The target is the exocyst complex component Sec6 from Strongyloidea.

Target sequence: MSHFGNPVEDLLRLFCIGLSPADRRMYTTVLLQYYLDEITTLLPELKEVLTIDLLEKSYDHIFPVAGLWTIVSLQASFEAVTSRQHEDKERTRIVVEKIHGVARDILKKSINR

Starting minibinder: MNLEFIRLLLGLIFFVDSFYYLQIEEVKEVKDKKEKAILKEKVKKEFQEGYDIQKEVIEALVKAGEMSEEEAKKRLEEIEKKFEKFKKEIN

Co-folded model of the target and the binder:
Amino acid sequence: MSHFGNPVEDLLRLFCIGLSPADRRMYTTVLLQYYLDEITTLLPELKEVLTIDLLEKSYDHIFPVAGLWTIVSLQASFEAVTSRQHEDKERTRIVVEKIHGVARDILKKSINR
Amino acid sequence: MNLEFIRLLLGLIFFVDSFYYLQIEEVKEVKDKKEKAILKEKVKKEFQEGYDIQKEVIEALVKAGEMSEEEAKKRLEEIEKKFEKFKKEIN
Repeated sequence: MSHFGNPVEDLLRLFCIGLSPADRRMYTTVLLQYYLDEITTLLPELKEVLTIDLLEKSYDHIFPVAGLWTIVSLQASFEAVTSRQHEDKERTRIVVEKIHGVARDILKKSINR
Repeated sequence: MNLEFIRLLLGLIFFVDSFYYLQIEEVKEVKDKKEKAILKEKVKKEFQEGYDIQKEVIEALVKAGEMSEEEAKKRLEEIEKKFEKFKKEIN
């Protein structure tokens, strides 16, 4: 943690790319809690400074900017899957769904800040 | 939220407009009449969702003071024409 960027940002990108928007909205807190449990088991001193509330607040705080960069990554995926459009139609729909879902959440979080 | 951030989001959303052309081509390729009708309804819903998000981004720019109501009106008209054209292409 002290030697890398914000691990919450890495988790955010993973969730936005790897999960449907619905699954991401449903499971983000559970997955952040799982991460917290694992890292505090490995580094028990972190129990005094990390809480699920802090992780959720950090996640929500960085979401508009980190989400935008994740859309850039999803755009690259869109280009890759559209080169095979007749064989990858469902993957294309999935990528577009993810882009739209992240964009909607960026707008929602930015308006409510 | 700064101007560059929202304008980048708008550009990224418009980048996937080619998706709607791919959907039109998919509909044209289906020969079975029943299967084609089912796909048309799915694609019309995808067009509506695409229209809705592009409109929402434009409205967010106006609310943030980053786009005038006159420019927004013009862009919304262009978006509406674009998605109406897409709907006609699959009929």

All structures and outcomes here are computed rather than measured, each effect reflecting how a structure prediction model rates the interface.

Round 1. In the binder, F19 on helix 1 rests against target F78, T92, R93 and V96, and I53 on helix 2 against target H100 and R104. What do F19Y and I53L do together?

Prediction: A large loss, with no reliable placement of the binder. The two mutations cannot be judged separately here, and the starting sequence remains the working design.

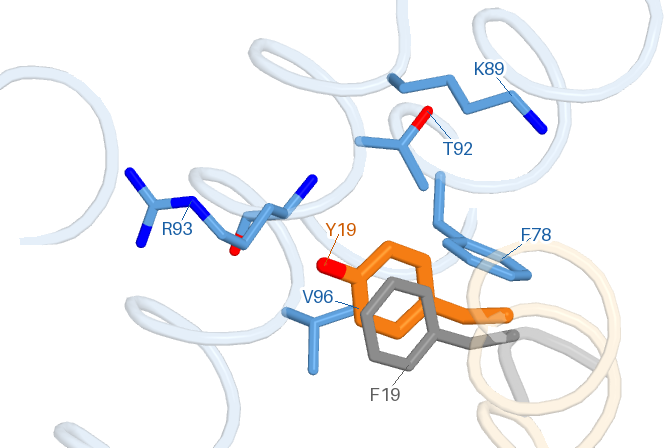
F19Y near target F78, K89, T92, R93 and V96, with the old side chain gray, the new one orange and target residues blue. Here and below, any dashes link polar atoms that lie close in one sampled model; the discussion ignores those that don't recur across predictions.

Round 2. Binder E26, on helix 1, touches target K89 and forms a salt bridge with target R93. Does shortening it with E26D matter?

Prediction: Predicted affinity is about unchanged, and E26 stays. D26 forms salt bridges with both target residues, so the shorter acid seems to do a similar job.

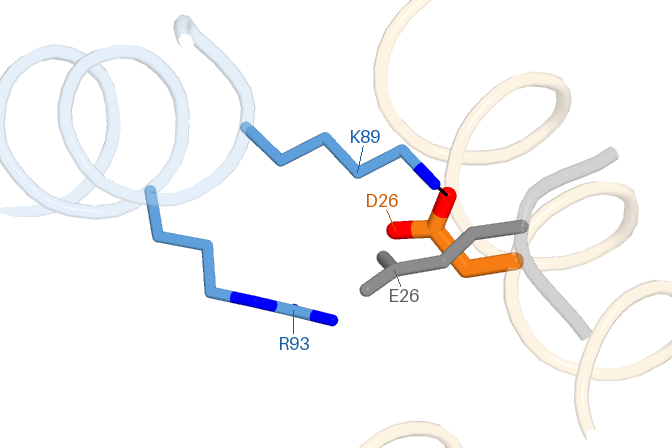
E26D beside target K89 and R93.

Round 3. Binder Y20 grazes target H100, while binder E26 meets target K89 and R93. How do Y20R and E26R fare?

Prediction: The pair is strongly disfavored by the calculation and is dropped. No dependable pose emerges. Added positive charge may be repelled by this basic stretch of the target, though neither mutation is tested alone.

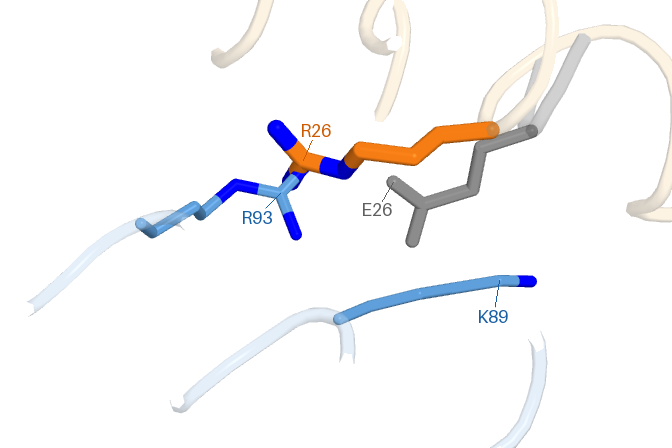
E26R laid onto the earlier design's pose, near target K89 and R93.

Round 4. I53M replaces the branched binder residue lying against target H100 and R104 with a longer, flexible one. What follows?

Prediction: Predicted affinity falls sharply, so I53 stays. The binder's position becomes uncertain, perhaps because methionine supports the packing of helix 2 less firmly than a branched side chain.

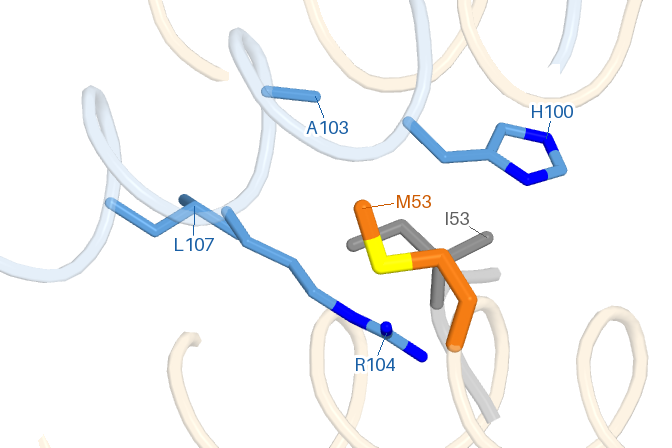
I53M near target H100, A103, R104 and L107.

Round 5. Binder E29, on helix 1, has a salt bridge to target K89, and binder V57, on helix 2, just reaches target L107. What comes of E29M with V57N?

Prediction: A large predicted loss, and neither is kept. There is no trustworthy pose to inspect. Removing a charge pair or putting a polar group beside leucine could each contribute.

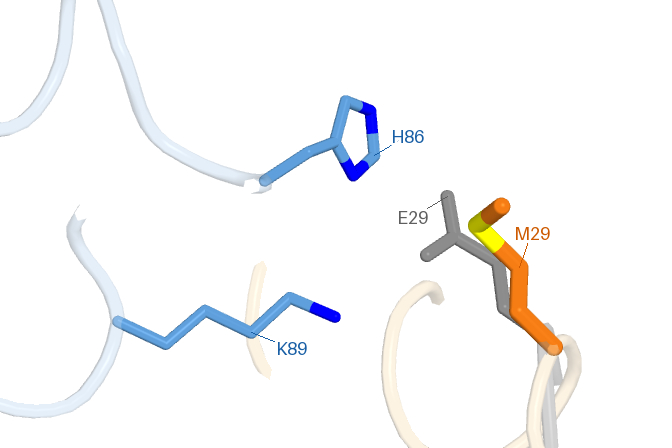
E29M overlaid on the earlier design's pose, near target H86 and K89.

Round 6. Binder E56, on helix 2, forms a salt bridge with target R104. What is the effect of E56A?

Prediction: It is predicted to destabilize the complex greatly and is discarded. The model cannot place the binder with confidence. Alanine has no charge to offer arginine, which suggests that the bridge helps anchor helix 2.

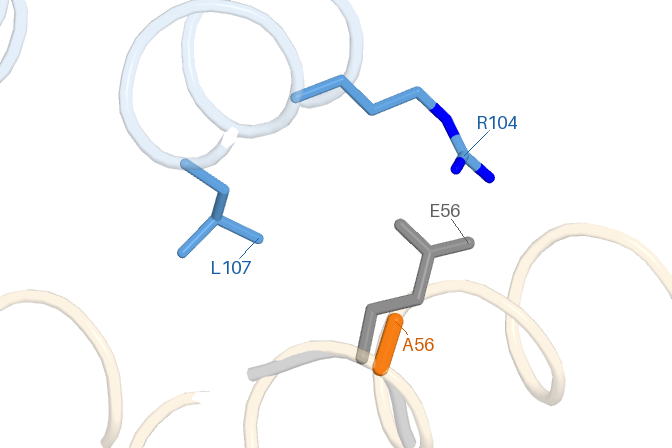
E56A laid onto the earlier design's pose, near target R104 and L107.

Round 7. On helix 1, binder F15 lies against target Q75, F78 and E79. How does the larger ring of F15W do?

Prediction: The variant is predicted to bind far worse, so F15 remains. No clear binding mode is found, and tryptophan may be too bulky here.

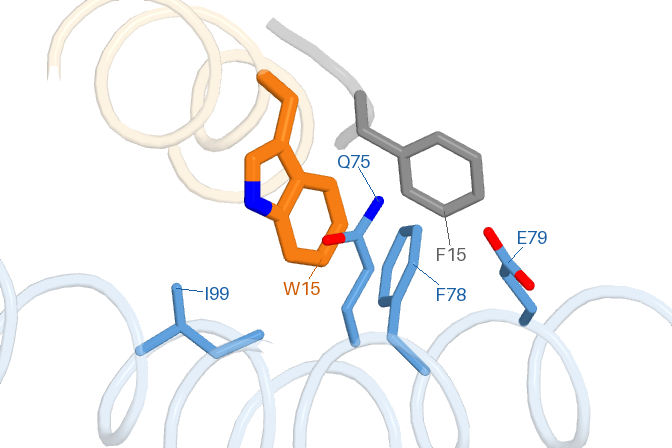
F15W near target Q75, F78, E79 and I99.

Round 8. E26W puts an aromatic ring where the binder's glutamate meets target K89 and R93. What happens?

Prediction: Essentially no change, and E26 is retained. The pose shifts, and W26 contacts target H86, K89, E90 and R93. Binder I6 and L12 gain contacts while F15 and L22 lose some, so new packing may offset the missing salt bridge.

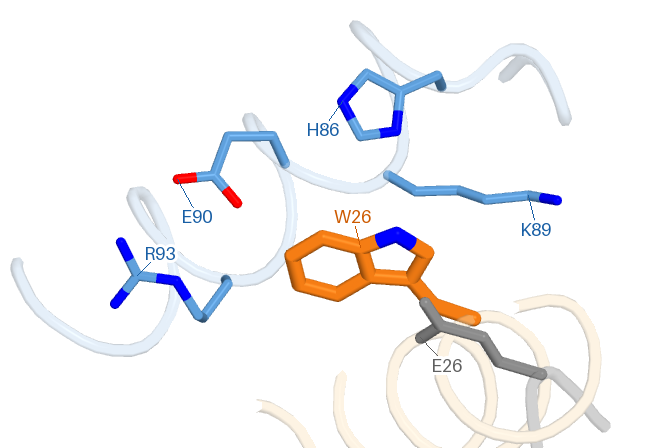
E26W among target H86, K89, E90 and R93.

Round 9. Binder S18, on helix 1, only brushes target F78. What does the larger, hydrophobic side chain of S18L bring?

Prediction: A steep fall in predicted affinity, and the mutation is left behind. Crowding is possible, but the pose is too uncertain to show a cause.

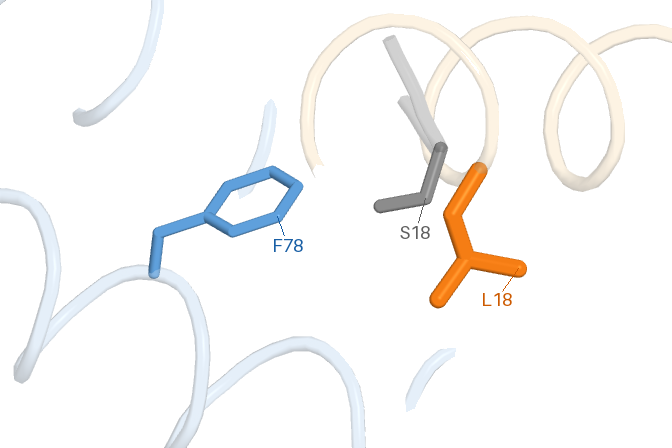
S18L overlaid on the earlier design's pose, beside target F78.

Round 10. Binder I13, on helix 1, makes marginal contact with target A103. Does moving its branch point with I13L make a difference?

Prediction: A predicted gain, and I13L enters the working design. L13 lightly touches target Q75, I99, H100 and A103. Binder L12 gains a backbone hydrogen bond to target Q75, and binder V16 and V57 reach target V96 and L107, respectively, although binder F15 leaves target F78. Leucine may help mainly by letting its neighbors settle against the target.

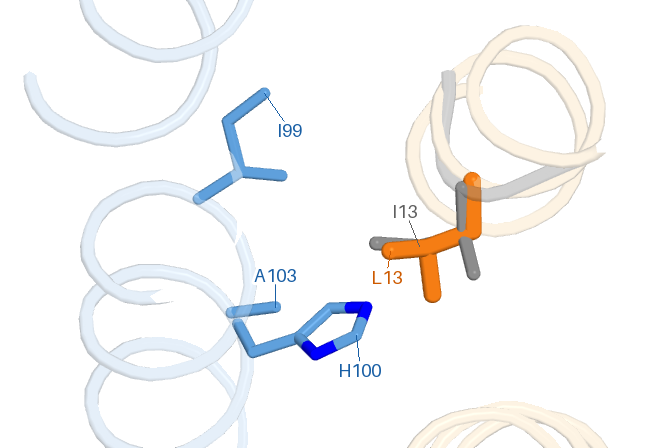
I13L near target I99, H100 and A103.

Round 11. Binder I53 now sits against target H100, A103 and R104. How does I53L fare in this setting?

Prediction: It is favored by the calculation and joins I13L. L53 touches the same residues, so the contacts do not explain the gain. A better fit or leucine's greater preference for helices might.

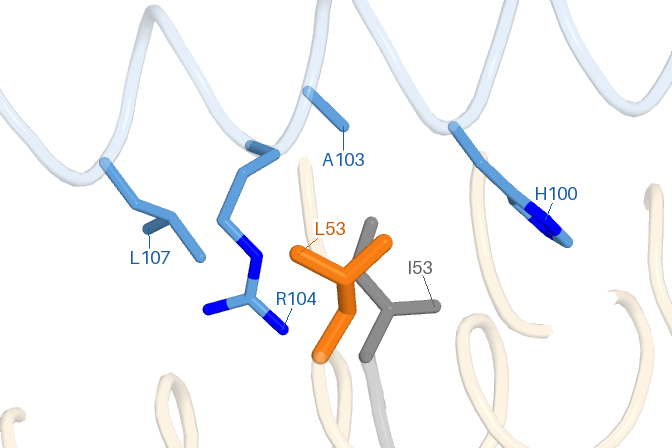
I53L near target H100, A103, R104 and L107.

Round 12. In the working design, binder F19 leans only on target F78. What does adding a hydroxyl through F19Y do?

Prediction: Predicted affinity falls, and the working design is unchanged. Y19 contacts target F78, T92, R93 and V96, while binder K42 loses its packing against target R93. The hydroxyl may be partly buried without a hydrogen bond to compensate.

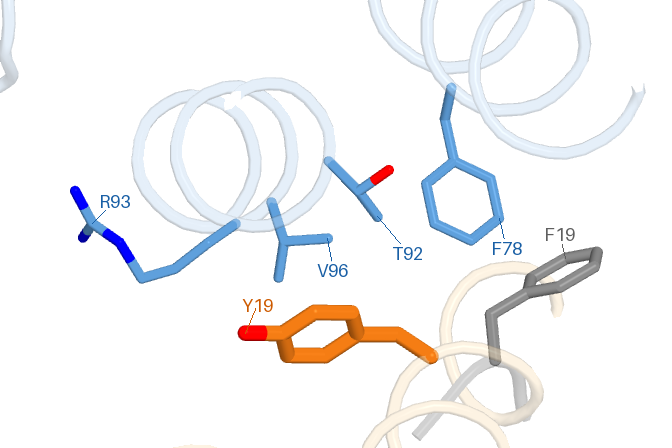
F19Y near target F78, T92, R93 and V96.

Round 13. Binder E46, on helix 2, hydrogen-bonds to target H100 and lies against the like-charged target E97. Binder F19 still touches target F78. What results from F19Y with E46Q?

Prediction: The pair is predicted to stabilize the complex, and both are carried forward. Y19 hydrogen-bonds to target E79 and nestles among target Q75, F78, V95, V96 and I99. Q46 contacts target R93 and V96 and hydrogen-bonds to the R93 backbone, while binder Y20 gains a hydrogen bond to target H100. Since F19Y alone is a loss, E46Q makes the difference here, possibly by relieving charge repulsion and letting the tyrosine find a partner.

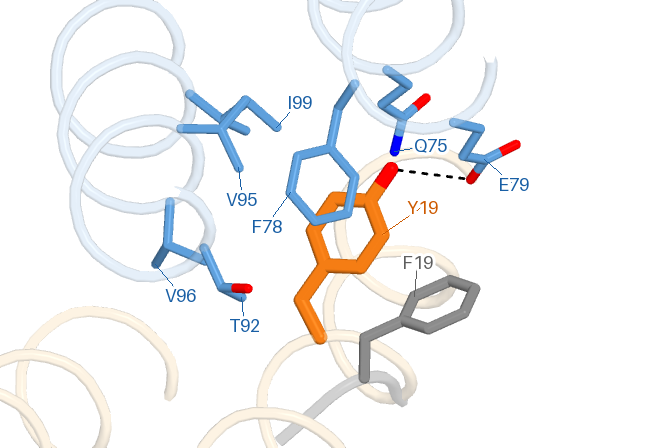
F19Y among target Q75, F78, E79, T92, V95, V96 and I99.

Round 14. Binder V16, on helix 1, rests on target I99. What does the extra carbon of V16L change?

Prediction: Predicted affinity holds about level, and V16 stays. L16 also touches just I99 on the target, so the added bulk appears to find no new surface.

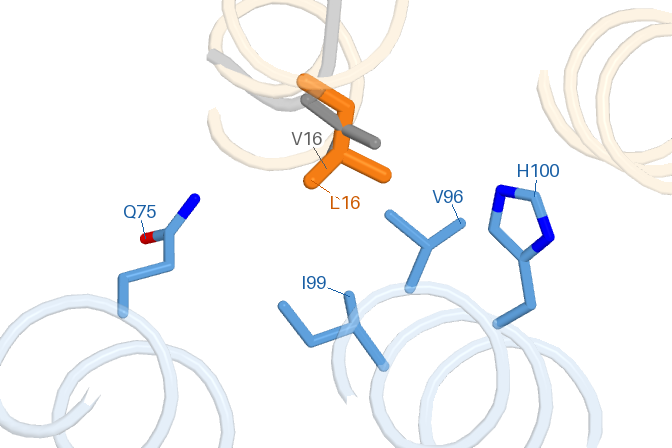
V16L near target Q75, V96, I99 and H100.

Round 15. Early in helix 1, binder L8 lies against target L68. How is L8Y received?

Prediction: The calculation shows no real preference, so L8 remains. Y8 only skims target L68, suggesting that this position tolerates looser packing.

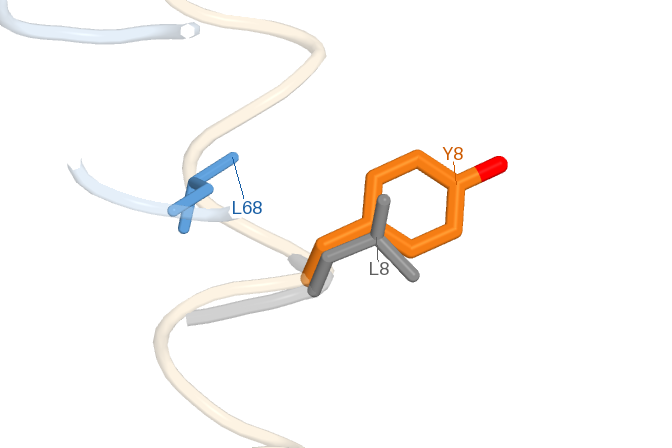
L8Y beside target L68.

Round 16. Binder G50, on helix 2, scarcely contacts target H100. What happens when G50N gives it a side chain?

Prediction: A large predicted loss, and glycine stays. N50 presses against target H100 and hydrogen-bonds to it, but binder F5 loses target I106 and S110, and binder L9 loses target L107. The side chain may act as a wedge that disturbs hydrophobic packing farther along.

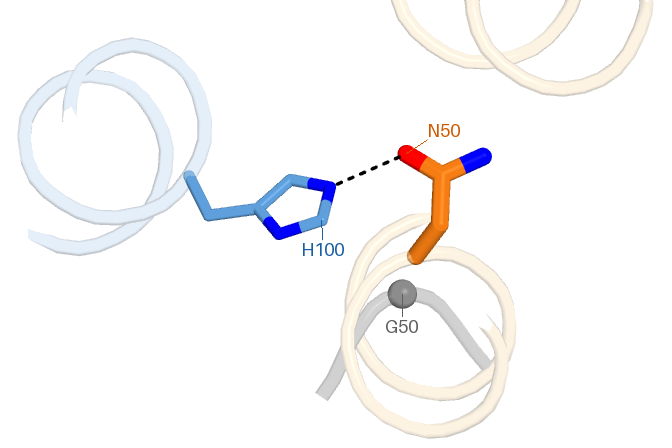
G50N beside target H100.

Round 17. Binder L8 touches target L68, and binder S18 now has no consistent target contact. What do L8Y and S18G do together?

Prediction: The variant is predicted to bind worse and is set aside. Y8 contacts target L68 and V72, but binder F5 and L9 lose the same contacts as in round 16. Because L8Y alone is neutral, S18G is implicated, perhaps because glycine loosens helix 1.

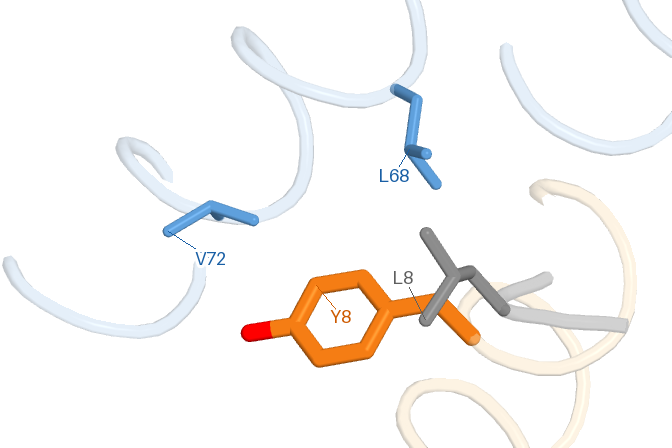
L8Y near target L68 and V72.

Round 18. Binder L3, at the start of helix 1, has no lasting target contact, and binder G50 grazes target H100. What is the effect of L3Y with G50N?

Prediction: The pair is heavily disfavored by the calculation and is not adopted. Y3 finds no steady partner, and N50 again hydrogen-bonds to target H100 as binder F5, L9 and Y19 give up some packing. The resemblance to round 16 points to G50N as the likely cause.

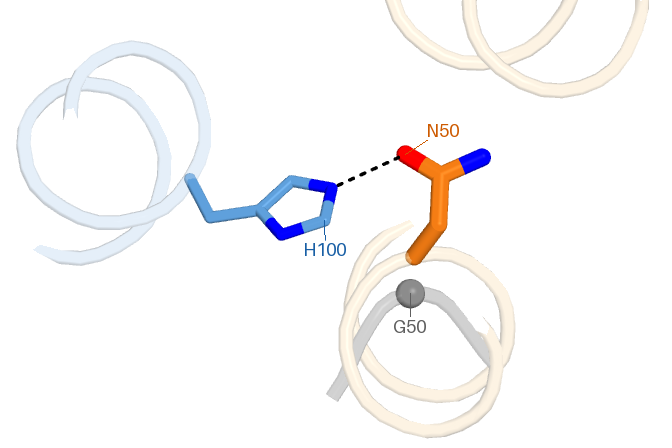
G50N next to target H100.

The best design overall carries I13L, F19Y, E46Q and I53L. It is predicted to bind far better than the start, with a confidently modelled interface.

Final sequence: MNLEFIRLLLGLLFFVDSYYYLQIEEVKEVKDKKEKAILKEKVKKQFQEGYDLQKEVIEALVKAGEMSEEEAKKRLEEIEKKFEKFKKEIN

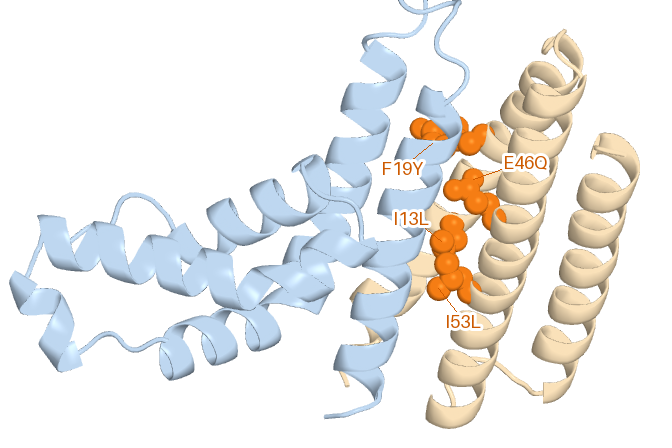
The final complex, with the target pale blue, the binder pale orange and side chains that differ from the start as orange spheres.

Against this target, the predictions favor hydrophobic side chains along helix 1. Binder F5, L8, L9 and L12 cover the patch around target L68, I71, V72, I106 and L107, and binder V16 meets target I99. Leucine is preferred to isoleucine at binder position 13 and, with that in place, at 53.

Among polar contacts, they favor an acid at binder position 56 facing target R104, which also pairs with binder E49. Tyrosine at 19, bonded to target E79, is favored only alongside neutral Q46, and in that arrangement binder Y20 bonds to target H100. Binder positions 8, 16 and 26 tolerate the single mutations tried.

The predictions argue for keeping glycine at binder position 50, even though asparagine adds a hydrogen bond. They also argue against tryptophan at 15, leucine or glycine at 18, methionine at 53, and the pairs Y20R with E26R and E29M with V57N.